# Designing a minibinder against prolactin-inducible protein

This site on human prolactin-inducible protein poses two chemical problems at once. A strand and its neighbouring loop offer polar groups that need hydrogen-bond partners, while the adjoining sheet presents a tyrosine and isoleucines that call for a fitted nonpolar cover. An 81-residue minibinder meets this surface mainly with its fourth strand and first helix.

Target sequence: QDNTRKIIIKNFDIPKSVRPNDEVTAVLAVQTELKECMVVKTYLISSIPLQGAFNYKYTACLCDDNPKTFYWDFYTNRTVQIAAVVDVIRELGICPDDAAVIPIKNNRFYTIEILKVE

Starting binder: SIKGVILVGNFRITYEATLQDDGETVYVDFNIYLTEDGKESDVESDRLTTKTKDIDEIEQQLITILELFYPEQIARWKELQ

All structures and changes in binding described here come from computer prediction, with no laboratory measurement. Each mutant is made from, and compared with, the parent, meaning the best design so far.

1. S45K replaces a strand 4 serine that hydrogen-bonds to target N106. The substitution is predicted to be neutral, and the parent stays. The lysine lies against N106, pairs with its backbone and bonds to target Q1, while binder D46 gains a bond to target R5. These polar contacts may do little more than replace bonds to water.

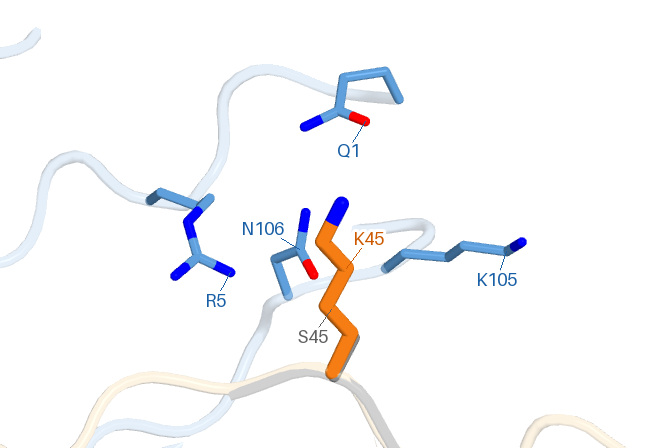
S45K near target Q1, R5, K105 and N106, with the old side chain gray, the new one orange and target residues blue. Throughout, dashed lines are the polar contacts of just the one model drawn; the description keeps to bonds found in a majority of the models.

2. Q61I alters a helix glutamine that rests against target I112. The mutant ranks worse and is dropped. Its placement on the target is uncertain, but a short, branched hydrocarbon may lack the reach or polar tip this position needs.

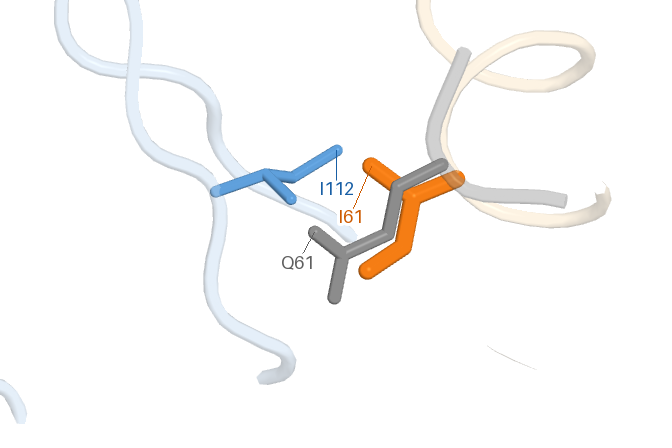
Q61I beside target I112.

3. L48N and Q61F change a strand 4 leucine touching target Y110 and I112, along with the helix glutamine beside I112. The pair is predicted to be strongly deleterious and is discarded. No reliable arrangement of the complex emerges. Putting an amide against nonpolar surface could be costly, though the two effects cannot be separated.

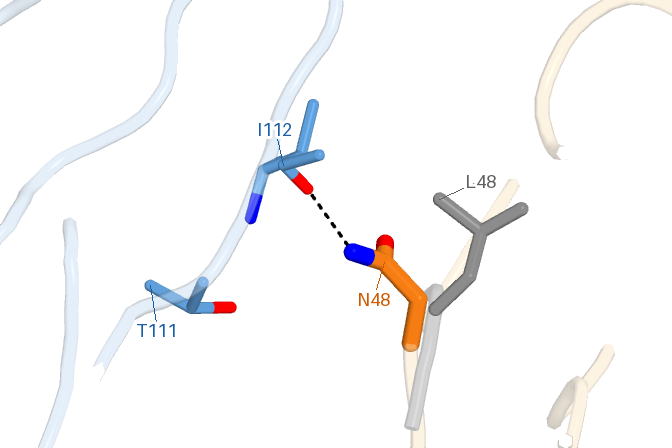
L48N near target T111 and I112, with the old binder overlaid on the new pose.

4. Y27Q replaces a strand 3 tyrosine that only grazes target R5 and I8. By the model, this mutant is less likely to bind, so tyrosine stays. The glutamine still brushes I8. Binder D29 and T64 gain contacts with target N106 and Q81, respectively, but binder L68 loses target I45. The ring may help position the binder indirectly.

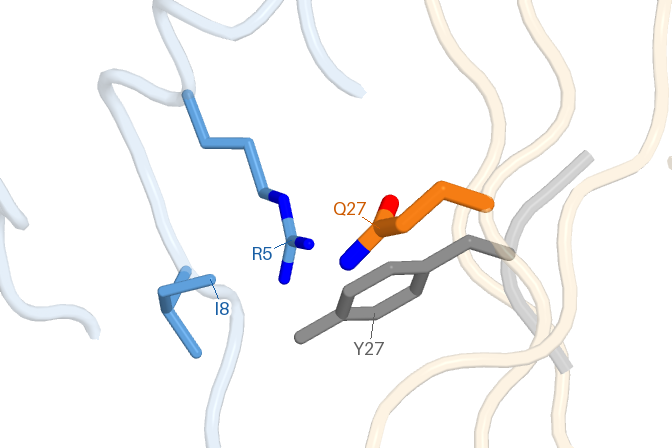
Y27Q with target R5 and I8.

5. Y27I and E44Y change that same peripheral tyrosine and a strand 4 glutamate that hydrogen-bonds to target Y110. Predicted binding diminishes sharply, and neither is kept. Loss of the glutamate's bond is one possible cause, but there is no dependable structure, and either substitution could be responsible.

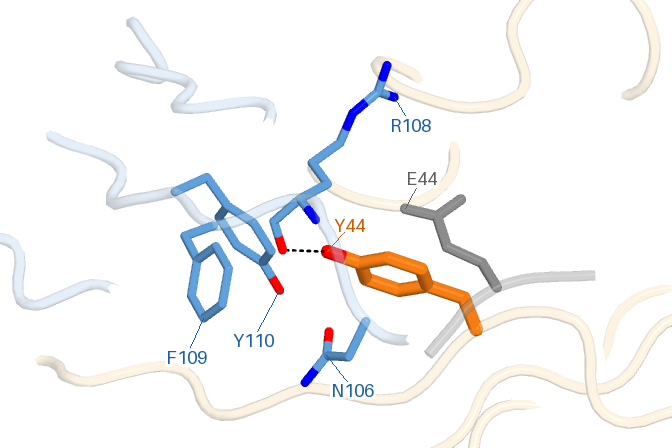
E44Y among target N106, R108, F109 and Y110.

6. L48W and I65F enlarge a strand residue and a helix residue that both touch target Y110 and I112. The combination probably ranks worse and is set aside. Both rings meet Y110, the tryptophan also hydrogen-bonding to it, but neither retains I112. The binder shifts: its helix gains contacts with target Q81, while its F30 and E44 lose Y110. The added bulk may crowd this cluster.

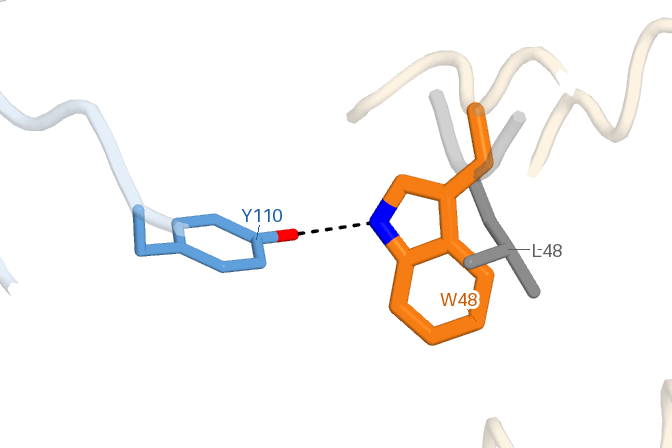
L48W beside target Y110, with the old binder overlaid on the new pose.

7. T64V swaps a hydroxyl for a methyl on a helix residue touching target I112. The ranking hardly moves, and threonine remains. Valine keeps I112 and adds target Q81, while binder Y27 settles against target I8. The similar shapes of the two side chains may explain the tolerance.

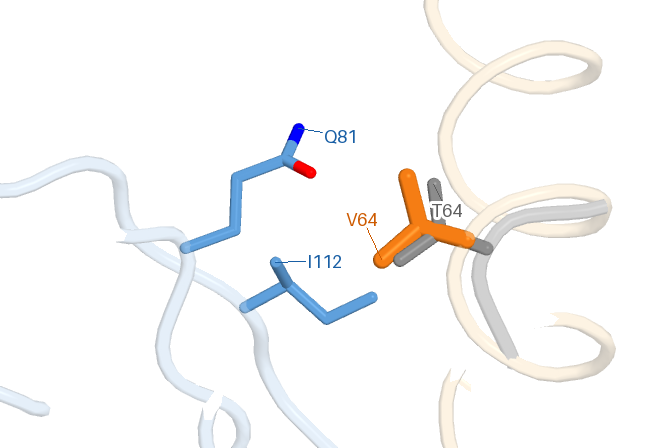
T64V with target Q81 and I112.

8. L48F changes only the strand leucine that lies against target Y110 and I112. It is predicted to destabilize the complex, so leucine is retained. The model cannot place this mutant with confidence. Since phenylalanine is also hydrophobic, the position seems to depend on leucine's size and shape.

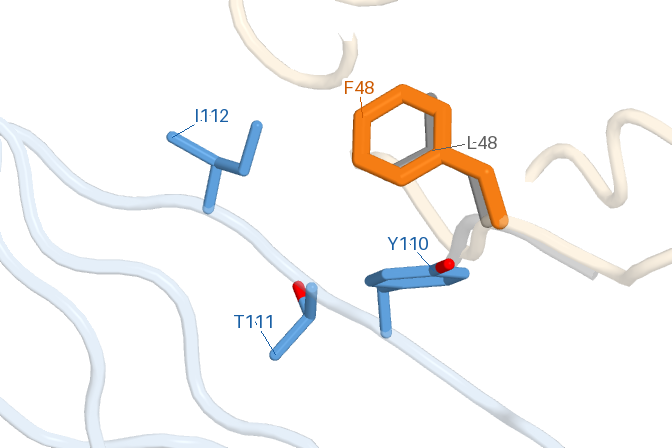
L48F near target Y110, T111 and I112.

9. S45A removes the hydroxyl from the serine that bonds to target N106. The mutant is about as likely to bind as the parent, by the model, and is not adopted. New backbone hydrogen bonds link binder A45 and R47 to target R5, and binder V43 to N106, perhaps offsetting the lost bond.

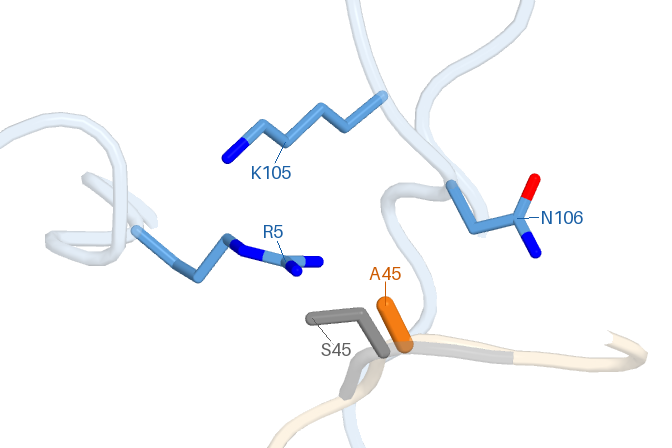
S45A with target R5, K105 and N106.

10. D46N and L68F alter a strand 4 aspartate lying against target R108 and Y110, and a helix leucine touching target I45. Together they are predicted to boost binding greatly, and this mutant becomes the parent. N46 hydrogen-bonds to the backbone of target N107 and R108, plausibly because an amide can donate hydrogen bonds where a carboxylate cannot. F68 spreads across target I45, S46, S47, Q81 and A83, and binder T64 bonds to Q81. This mutant alone cannot show which substitution matters more.

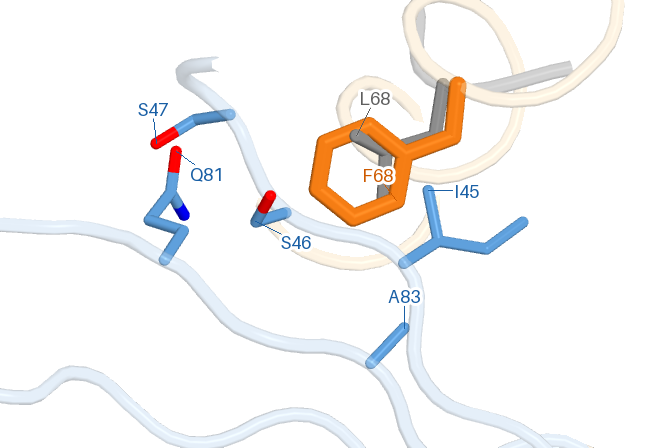
L68F with target I45, S46, S47, Q81 and A83.

11. R47W replaces a strand 4 arginine that leans on target F109 and pairs with the backbone of target Y110. It ranks far worse and is rejected. Tryptophan preserves both interactions and adds a backbone bond to target R108, although binder F69 loses target V85. These contacts do not readily explain so large a drop.

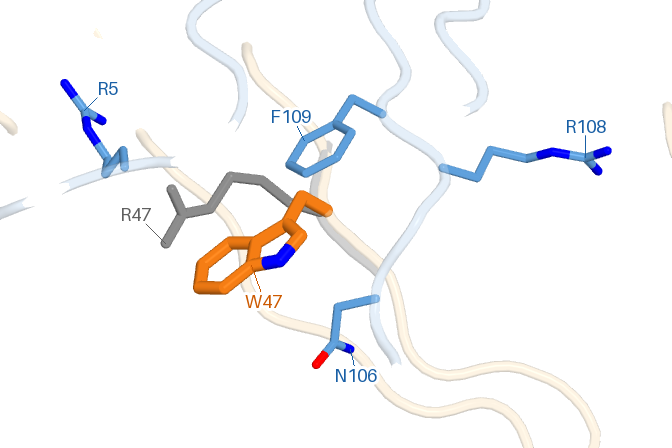
R47W among target R5, N106, R108 and F109.

12. Q61K puts a positive charge in place of the helix glutamine next to target I112. The substitution is predicted to be beneficial and joins the parent. Lysine lies along I112 and hydrogen-bonds to its backbone, and binder I65 also gains contact with I112. A flexible hydrocarbon stem ending in a donor appears to suit both parts of that target residue.

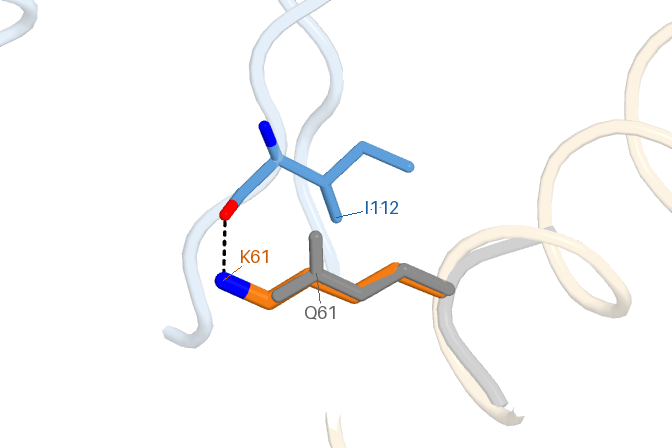
Q61K beside target I112.

13. S45N introduces an amide at the serine bonded to target N106. The predicted effect is neutral, leaving the parent unchanged. Asparagine keeps a backbone bond to N106 and bonds to target R5, which also forms a salt bridge with binder D29. Once again, side-chain identity seems to matter little here.

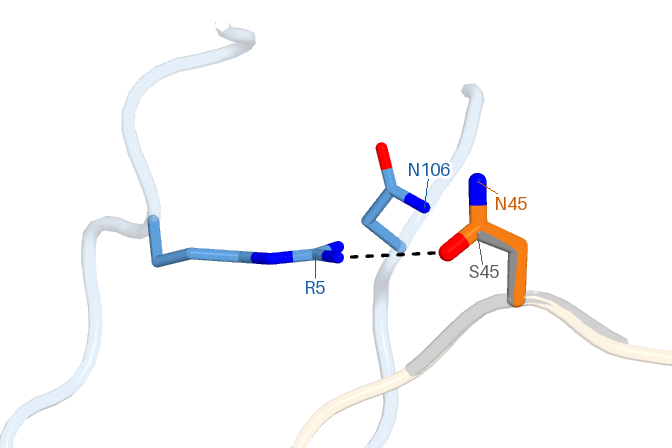
S45N with target R5 and N106.

14. F30W enlarges a strand 3 phenylalanine that contacts target Y110. By the model, binding becomes much less likely, and phenylalanine stays. Tryptophan still touches Y110, and binder N46 gains a bond to it, but binder E44 loses both its bond and its packing there. Binder S45 also loses its backbone bond to target N106. The larger ring may upset the fit around the tyrosine.

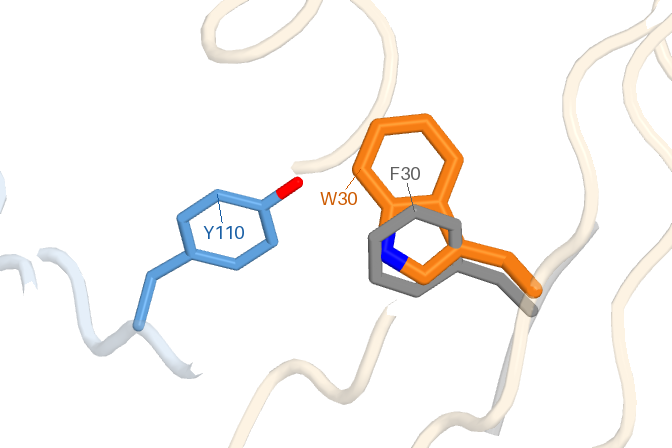
F30W beside target Y110.

15. F68L restores leucine where the helix phenylalanine spans target I45, S46, S47, Q81 and A83. The mutant ranks slightly better and is kept. Leucine touches only I45 and S47. Binder T49 and T64 gain packing with target I9 and Q81, respectively, while binder F69 loses target R108. The broad aromatic contact appears dispensable, which points to D46N as the source of the gain in mutant 10, although K61 is now present too.

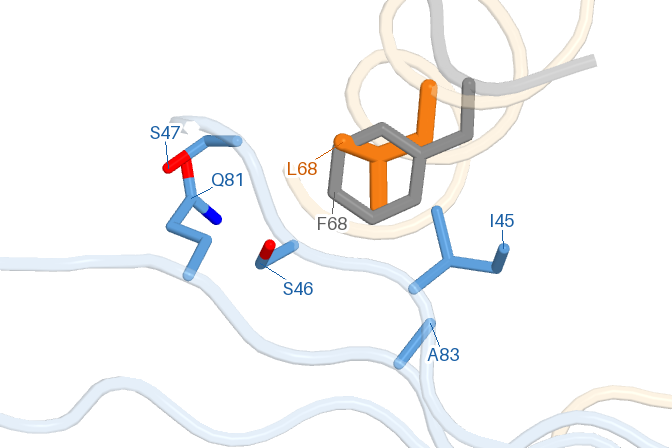
F68L with target I45, S46, S47, Q81 and A83.

The best design overall carries D46N and Q61K. It ranks far better than the starting binder, and its interface is predicted with confidence.

Final binder: SIKGVILVGNFRITYEATLQDDGETVYVDFNIYLTEDGKESDVESNRLTTKTKDIDEIEQKLITILELFYPEQIARWKELQ

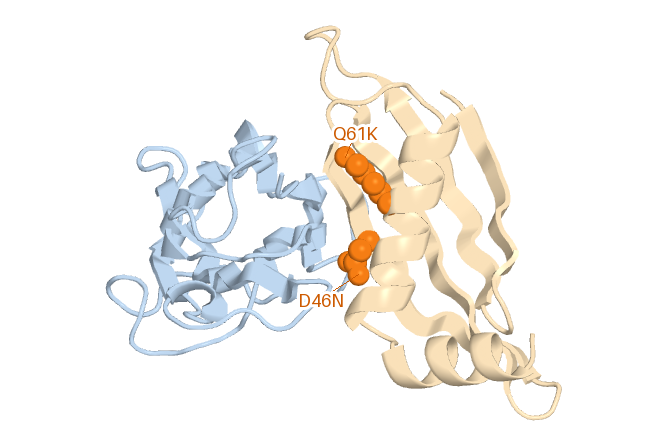
The final complex, with the target pale blue, the binder pale orange and the side chains from D46N and Q61K as orange spheres.

Against this target, the predictions favor a binder strand that hydrogen-bonds through the backbones of R47 and T49 to target Y110, with asparagine at binder position 46 to engage the backbone of target N107 and R108. Around Y110 they favor the binder's existing fit: phenylalanine at 30, leucine at 48 and, less certainly, glutamate at 44 and isoleucine at 65. On the helix, position 61 does best with a long, flexible donor such as lysine reaching target I112, while L68 and F69 suffice to cover target I45.

Binder position 45 tolerates varied side chains, and 64 accepts threonine or valine. The predictions argue against tryptophan at 30 or 47, aromatic rings at 48, isoleucine at 61 and replacing the tyrosine at 27, even where a substitution adds modelled contacts.